The site considered here, on a low molecular weight phosphotyrosine protein phosphatase 1-like protein from Zygoptera, is made mostly of loops. They present aromatic rings, aliphatic side chains and backbone polar groups close together, so a helical binder has to cover nonpolar surface while accommodating the hydrogen-bonding groups within it.

Target sequence: MAERKRKILFVCLGNICRSPMAMAIFRNLTDDWDCDSAALGPWHTGNSPDRRAIKTLESYGIKLTHAARMITSNDFHTFDIIMGMDHENIKTLRGMAPPKTENKIKLITEFDPEKADIVPDPYYDSGAEGFDLCYKICKRSLEKFLSTNG

Starting minibinder, 65 residues: PSPAFREVTRQILEVREAAKRNPLTDEEKRKVRKGFQKIKFALWMKGLLSAEEVQELHKLVLEAI

Co-folded model of the target and the binder:
Amino acid sequence: MAERKRKILFVCLGNICRSPMAMAIFRNLTDDWDCDSAALGPWHTGNSPDRRAIKTLESYGIKLTHAARMITSNDFHTFDIIMGMDHENIKTLRGMAPPKTENKIKLITEFDPEKADIVPDPYYDSGAEGFDLCYKICKRSLEKFLSTNG
Amino acid sequence: PSPAFREVTRQILEVREAAKRNPLTDEEKRKVRKGFQKIKFALWMKGLLSAEEVQELHKLVLEAI
Repeated sequence: MAERKRKILFVCLGNICRSPMAMAIFRNLTDDWDCDSAALGPWHTGNSPDRRAIKTLESYGIKLTHAARMITSNDFHTFDIIMGMDHENIKTLRGMAPPKTENKIKLITEFDPEKADIVPDPYYDSGAEGFDLCYKICKRSLEKFLSTNG
Repeated sequence: PSPAFREVTRQILEVREAAKRNPLTDEEKRKVRKGFQKIKFALWMKGLLSAEEVQELHKLVLEAI
């Protein structure tokens, strides 16, 4: 008999930069969880991740494939943990959460041993440096998360 | 189009016209684009813009700014 896998959802504003990267990083770190990623806003629904996110992860040997989607109220029941990338994500998630699901909401950098405040949104950056920063913060945070929640 | 869509469109085009007179640096463009993203998201969360309208405004900001 197989035990049910725990499920984690990564969330950012657009679901083409930060949250798909976090999802792909997490899948590379462990097979013990199911995970997905979703957006808070409708800008990019249906789109593939930003090319800079894809290229950044490729440079670390990680393949990223995803189609952006909106978070739903059912996601709060399906997933055991819902991880936002910044404080505005957390505020929005708390406003959306059905009763008795608020405790599932976590800020990813809560787990960062280097104590980054947030994962900054790199979408409007002119270059790719913000994507490398996103990778590093997410990887550190998720490694620590798994060491305690494994 | 919704009243919110018309008003945000007007603001975007007003910035575009001002930028013809005083061109924006890349950093200034980034800040302006982020500002409009916050406005669009707030209006969408209030139900004052549809998803289609948000997507159209997003394209307009990138084209105009």

The binder's second and third helices face the target's Leu13, the loop around Pro42 and Trp43, and the neighbouring rings of Tyr123 and Tyr124. All structures and binding effects below are computed, and none was measured. Each candidate modifies the running best, initially the starting design, and is compared with it.

## Candidate 1

Arg30Met/Arg33Lys/Lys34Arg changes three binder residues that lie against the target's Tyr124. Predicted binding is essentially unchanged, and the substitutions are not kept. All three still touch the ring, while Arg34 adds a hydrogen bond to the target's Asp121 backbone and a salt bridge with Asp125. These polar links bring no net gain, perhaps because they compete with water.

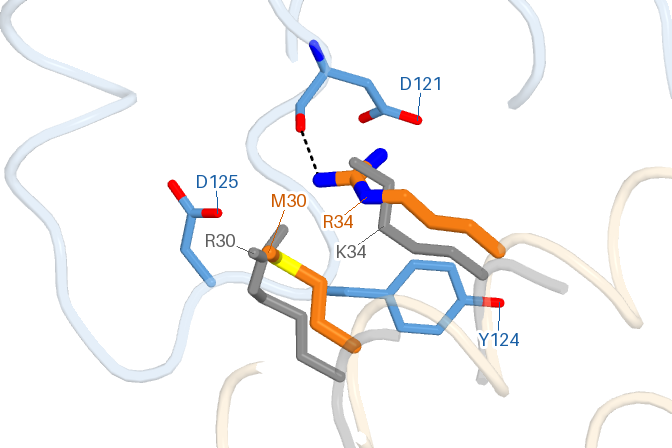
Binder substitutions Lys34Arg and Arg30Met beside target Asp121, Tyr124 and Asp125, with old side chains gray, new ones orange and target residues blue. Throughout, dashed lines are the polar contacts of just the one model drawn; some don't hold up in repeat predictions, and the text doesn't count them.

## Candidate 2

In Arg33Tyr/Lys34Arg/His58Ile, the first two positions rest on the target's Tyr124, while His58, on the third helix, touches target Trp43 and His44 and hydrogen bonds to Tyr123. Predicted affinity decreases. Tyr33 stays on Tyr124, Arg34 trades that ring for the Asp121 backbone, and Ile58 retains only Trp43. Losing histidine's polar contact is a plausible cause, though it is not isolated.

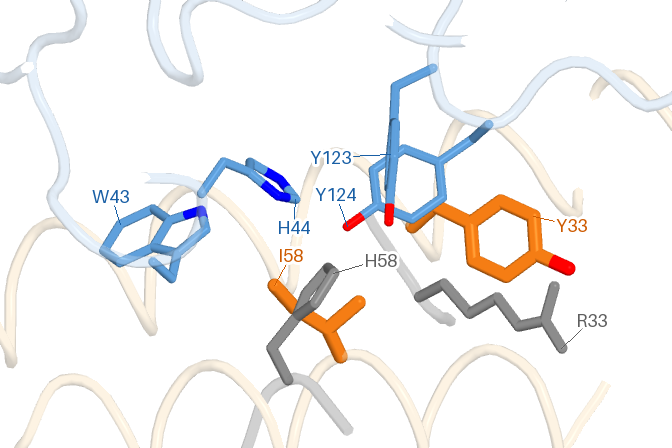
His58Ile and Arg33Tyr with target Trp43, His44, Tyr123 and Tyr124.

## Candidate 3

Arg30Pro/Lys34Leu/Trp44Tyr replaces two of Tyr124's partners and a second-helix tryptophan that covers target Gly41, Pro42 and Met70. This is expected to be a weaker binder. It cannot be placed reliably on the target, so its contacts are unknown. Proline lacks an amide hydrogen and may disturb the helix, but the other substitutions could also contribute.

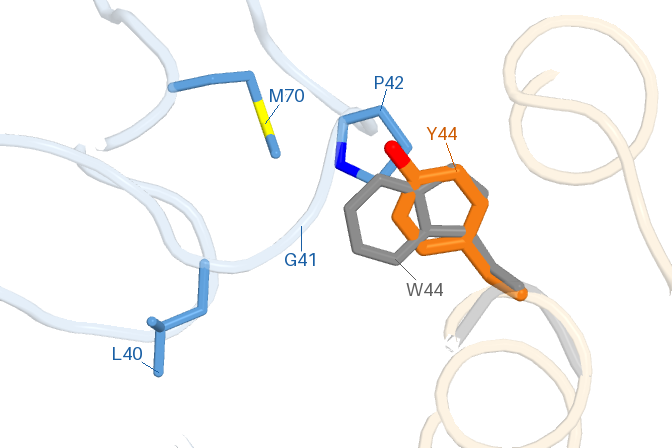
Trp44Tyr with target Leu40, Gly41, Pro42 and Met70.

## Candidate 4

His58Tyr alone alters the residue nestled among the target's Trp43, His44 and Tyr123. Predicted binding is much weaker, and no dependable binding geometry emerges. Tyrosine is aromatic and can hydrogen bond, but it is longer than histidine, so the position probably demands a particular size and placement of the polar group.

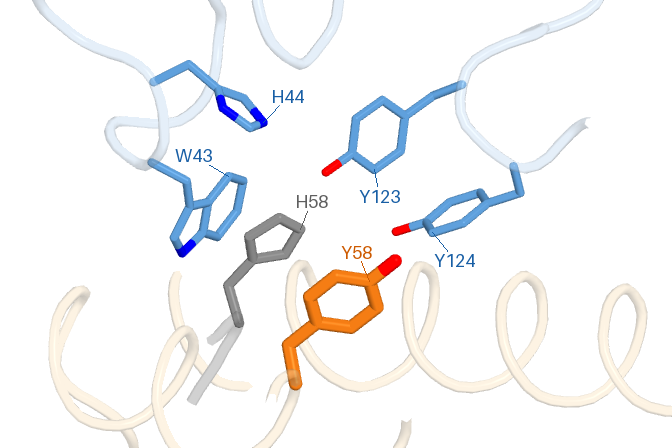
His58Tyr with target Trp43, His44, Tyr123 and Tyr124.

## Candidate 5

Arg30Ile/Gln37Glu/Gln55Asn involves one Tyr124 partner and two glutamines. Gln37 touches target Leu13 and Trp43 and hydrogen bonds to Tyr124; Gln55 lies on Trp43 and hydrogen bonds to the Pro42 backbone. Predicted affinity holds about level, and the starting design remains the running best. Ile30 and Glu37 preserve their contacts, although Glu37 approaches the like-charged target Asp121, and the shorter Asn55 loses the backbone bond. The retained packing may explain the tolerance.

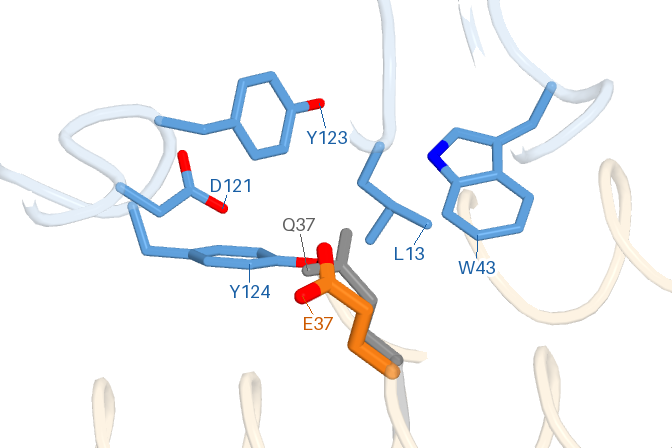
Gln37Glu with target Leu13, Trp43, Asp121, Tyr123 and Tyr124.

## Candidate 6

Lys40Gly/Trp44Phe/Gln55Glu changes two residues that lean on the target's Trp43, along with the tryptophan over Gly41, Pro42 and Met70. Predicted affinity increases greatly, and this becomes the running best. Phe44 keeps Pro42 and Met70, Gly40 has no stable contact, and Glu55 loses the backbone bond and only grazes Trp43. The binder's Gln37 also leaves Leu13. These losses do not explain the gain; the smaller ring may seat better, but its effect is not separated from the others.

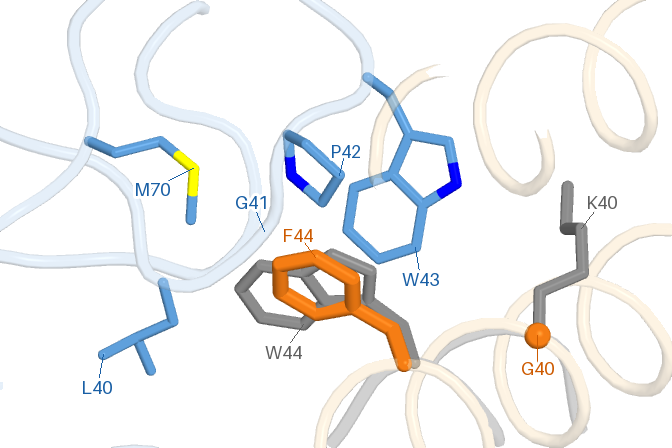
Trp44Phe and Lys40Gly with target Leu40, Gly41, Pro42, Trp43 and Met70.

## Candidate 7

Arg33Lys/Lys34Leu/Met45Lys alters two residues on the target's Tyr124 and a second-helix methionine that meets target Met96. The result is expected to be a much weaker binder. Lys33 and Leu34 still reach Tyr124, and Gln37 regains Leu13, but Lys45 leaves Met96 and merely brushes Thr92. Putting a charge in place of a nonpolar contact may be costly, although Leu34 could share the blame.

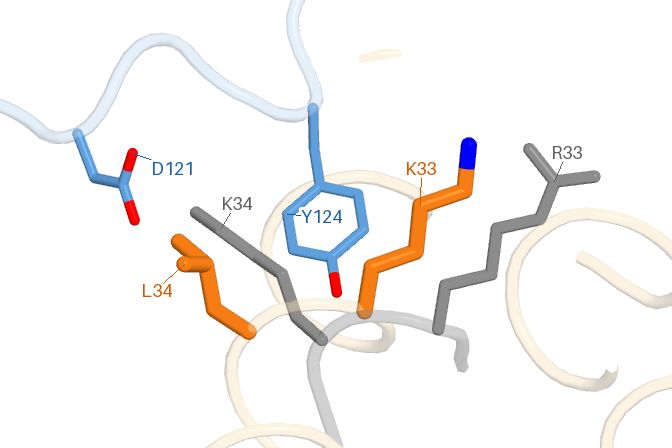
Lys34Leu and Arg33Lys with target Asp121 and Tyr124.

## Candidate 8

Arg33Tyr/Gln37Asn/Ala51Gly affects Arg33 on the target's Tyr124, Gln37 between Trp43 and Tyr124, and the third-helix Ala51 against Pro42. Predicted binding is far weaker, with no trustworthy model of the complex. Asparagine shortens the reach of position 37, and glycine removes a packing methyl group and favors helices less. Either could matter, as could the tyrosine.

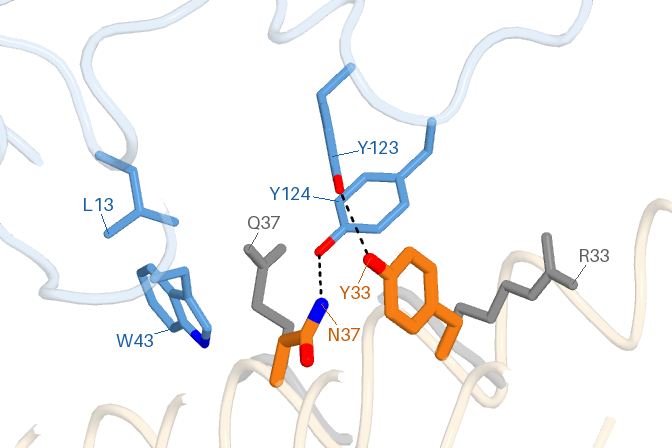
Gln37Asn and Arg33Tyr with target Leu13, Trp43, Tyr123 and Tyr124.

## Candidate 9

Gly40Glu restores a side chain at a binder position with no lasting target contact. There is little change in predicted affinity, and glycine stays. Glu40 hydrogen bonds to target Trp43, while Gln37 gains Leu13 but loses its bond to Tyr124. One polar interaction may simply offset the other.

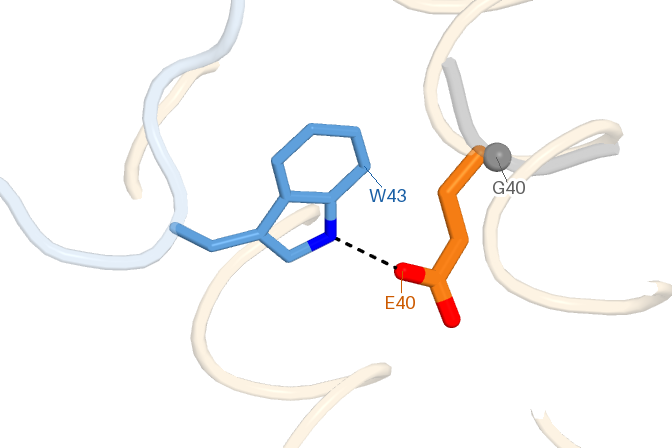
Gly40Glu with target Trp43.

## Candidate 10

Phe44Leu replaces the ring that lies on the target's Pro42 and Met70. Predicted binding is weaker. Leu44 keeps Pro42 but no longer reaches Met70, which suggests that nonpolar character is insufficient without the breadth of a ring.

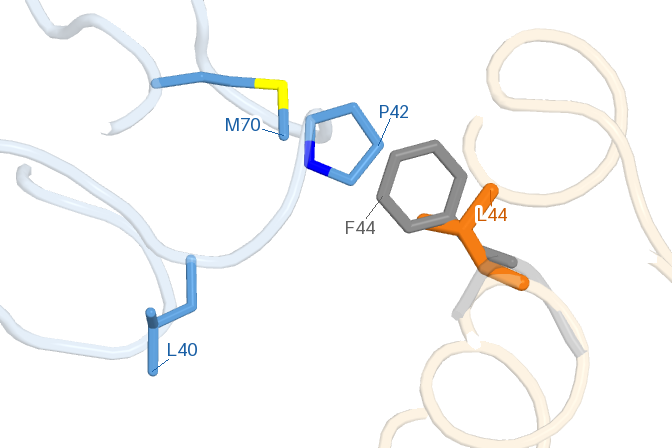
Phe44Leu with target Leu40, Pro42 and Met70.

## Candidate 11

Glu55Gln returns the original amide to a position that scarcely meets the target's Trp43. Predicted affinity increases, and the substitution joins the running best. Gln55 again lies on Trp43 and hydrogen bonds to the Pro42 backbone, probably because an amide can donate to a carbonyl oxygen whereas a carboxylate cannot. The gain in candidate 6 therefore seems to have come despite Glu55.

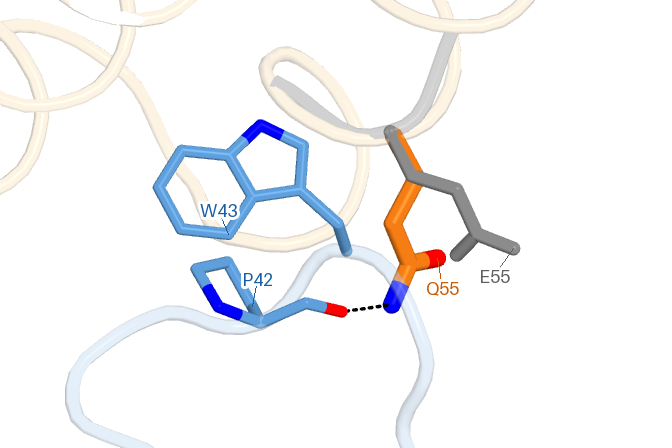
Glu55Gln with target Pro42 and Trp43.

## Candidate 12

Arg33Lys exchanges one basic residue for another against the target's Tyr124. Predicted binding is about as strong as before, so arginine stays. Lys33 makes the same contact, suggesting that the guanidinium group is dispensable here.

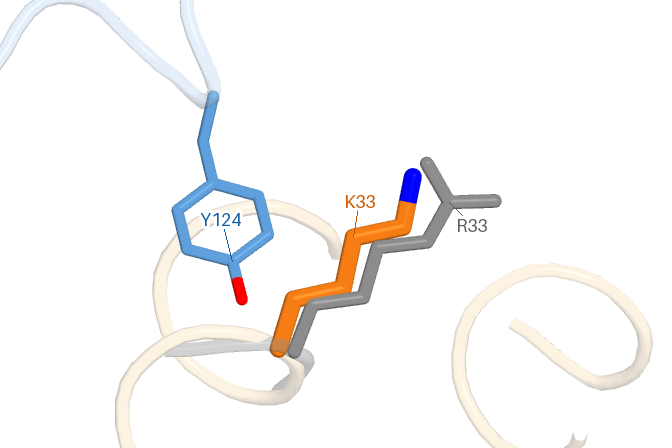
Arg33Lys with target Tyr124.

## Candidate 13

Thr25Ser/Val32Ala/Arg33Lys pairs that exchange at the target's Tyr124 with substitutions in a binder loop and the second helix, at positions with no persistent target contact. Predicted affinity barely moves, and the running best stands. Ser25 and Ala32 remain off the interface and Lys33 stays on the ring, consistent with an undisturbed binding surface.

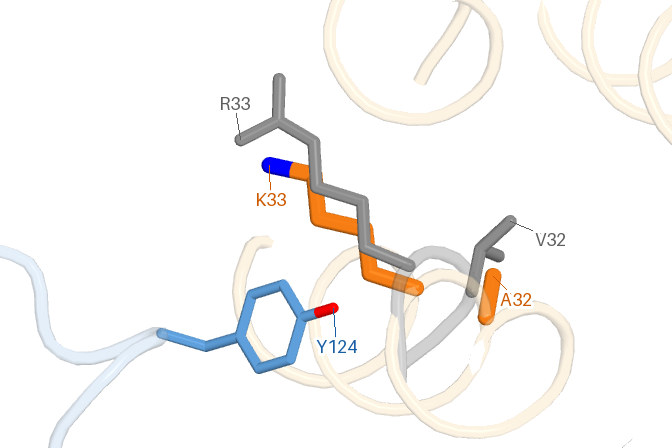
Arg33Lys and Val32Ala with target Tyr124.

## Candidate 14

Phe44Leu/Ala51Lys/Leu62Ala changes both Phe44 and Ala51 at the target's Pro42, together with a third-helix leucine that skims Tyr123 and Tyr124. This design is expected to be a far weaker binder, and its placement is uncertain. Leu44 was already unfavorable alone. A long, charged Lys51 may also crowd Pro42, and Ala62 may loosen the binder's own packing.

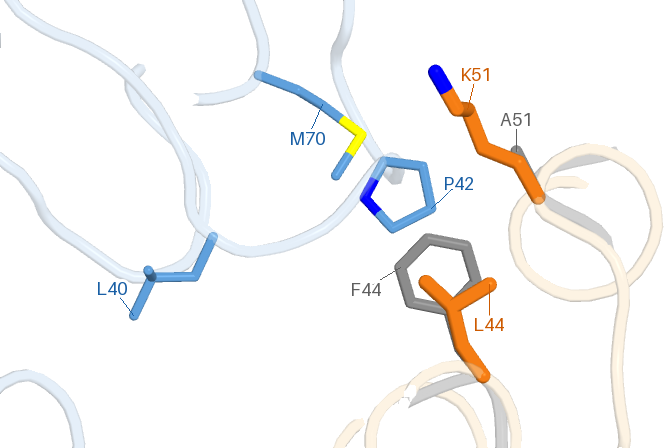
Phe44Leu and Ala51Lys, laid onto the earlier design's pose, with target Leu40, Pro42 and Met70.

## Candidate 15

Thr25Ser/Arg33Lys/Gly40Glu combines substitutions at two positions without stable contacts and one against the target's Tyr124. Predicted binding is stronger, and all three are carried forward. Ser25 stays off the target, Lys33 keeps Tyr124, and Glu40 hydrogen bonds to Trp43. Gln37 shifts from Tyr124 to Leu13, and His58 gains His44. None of these substitutions helped in earlier candidates, but Glu40 was then tested alongside Glu55. Its benefit may depend on having neutral Gln55 near Trp43, though this is not established.

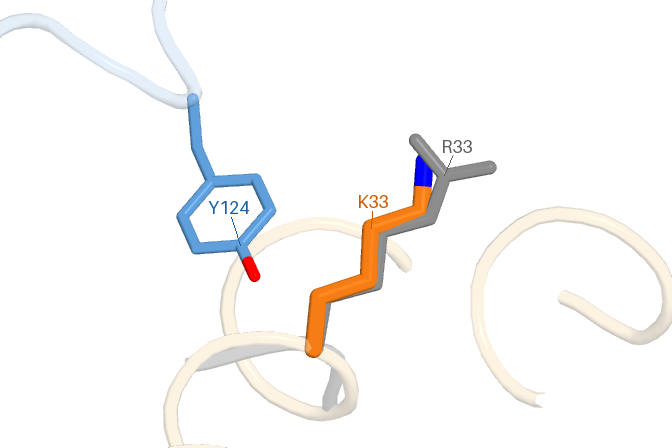
Arg33Lys with target Tyr124.

## Candidate 16

Phe44Met puts a flexible chain in place of the ring on the target's Pro42 and Met70. Predicted affinity decreases. Like leucine, Met44 keeps Pro42 and loses Met70. Other contacts shift too: Arg30 moves from Tyr124 to Ser126, Gln37 regains Tyr124, Gln55 packs against Pro42 instead of Trp43, and His58 loses its bond to Tyr123. The rigid ring may help hold the whole interface in register.

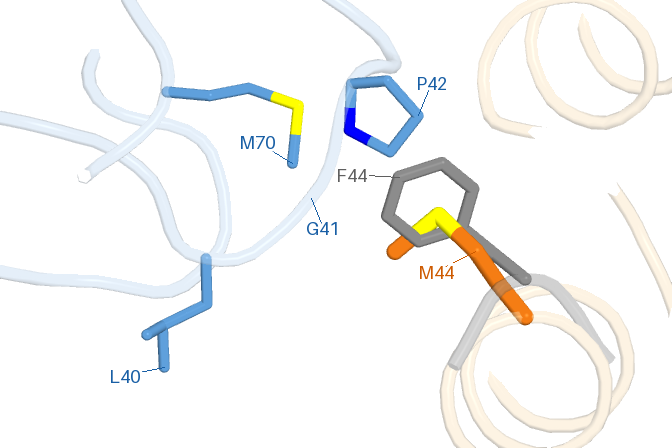
Phe44Met with target Leu40, Gly41, Pro42 and Met70.

## Candidate 17

Lys33Phe/Glu40Ala/Phe41Leu replaces a partner of the target's Tyr124, the glutamate bonded to Trp43, and a second-helix ring surrounded by target Leu13, Leu40, Gly41, Trp43 and Thr92. Predicted binding is very much weaker. Phe33 stays on Tyr124, Ala40 hardly reaches Trp43, and Leu41 retains only Trp43. His58 loses packing against His44 and Tyr123, while Gln37 recovers Tyr124 and Met45 meets Met96. The underfilled space at position 41 is the likeliest cause, although it is not tested alone.

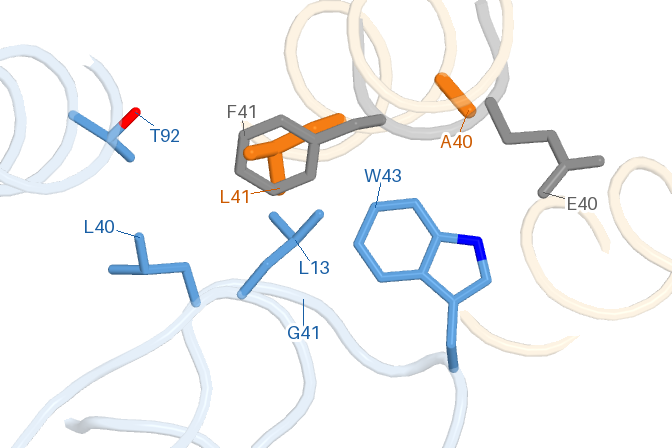
Phe41Leu and Glu40Ala with target Leu13, Leu40, Gly41, Trp43 and Thr92.

## What the target wants from a binder

The best design overall is candidate 15, which differs from the start by Thr25Ser/Arg33Lys/Lys40Glu/Trp44Phe. It has a confidently modelled interface and is expected to be a much stronger binder than the starting design.

Final sequence: PSPAFREVTRQILEVREAAKRNPLSDEEKRKVKKGFQKIEFALFMKGLLSAEEVQELHKLVLEAI

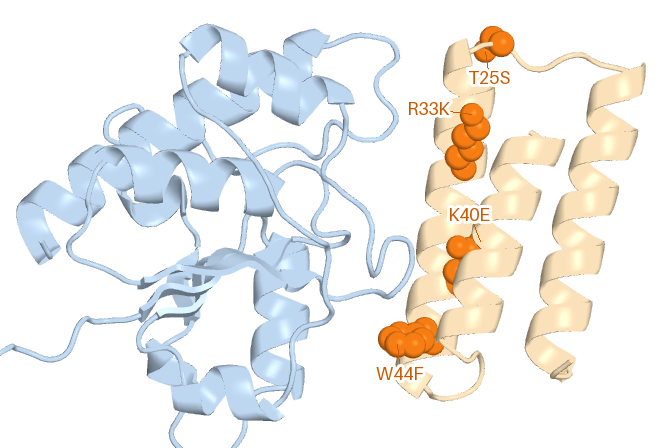
The whole final complex, with the target pale blue, the binder pale orange and side chains that differ from the start as orange spheres.

The predictions favor an aromatic core on the binder's second helix, with Phe41 between the target's Leu13 and Trp43, and Phe44 spanning Pro42 and Met70. On the third helix they favor compact, nonpolar Ala51 and Val54 against Pro42, a Gln55 amide that can donate to its backbone, and His58 bonded to Tyr123. Gln37 packs against Leu13 and Trp43, and Glu40 is a useful partner for Trp43 in the final combination. Binder positions 30, 33 and 34, along the target's Tyr124, tolerate several long side chains.

The clearest things to avoid, each computed to weaken binding on its own, are leucine or methionine at binder position 44, glutamate at 55 and tyrosine at 58. Combined substitutions also caution against shrinking Phe41, charging Met45, replacing Ala51 or putting proline in the second helix. Overall, the predictions favor side chains that fit the target's loops closely, and an extra polar contact does not by itself ensure a gain.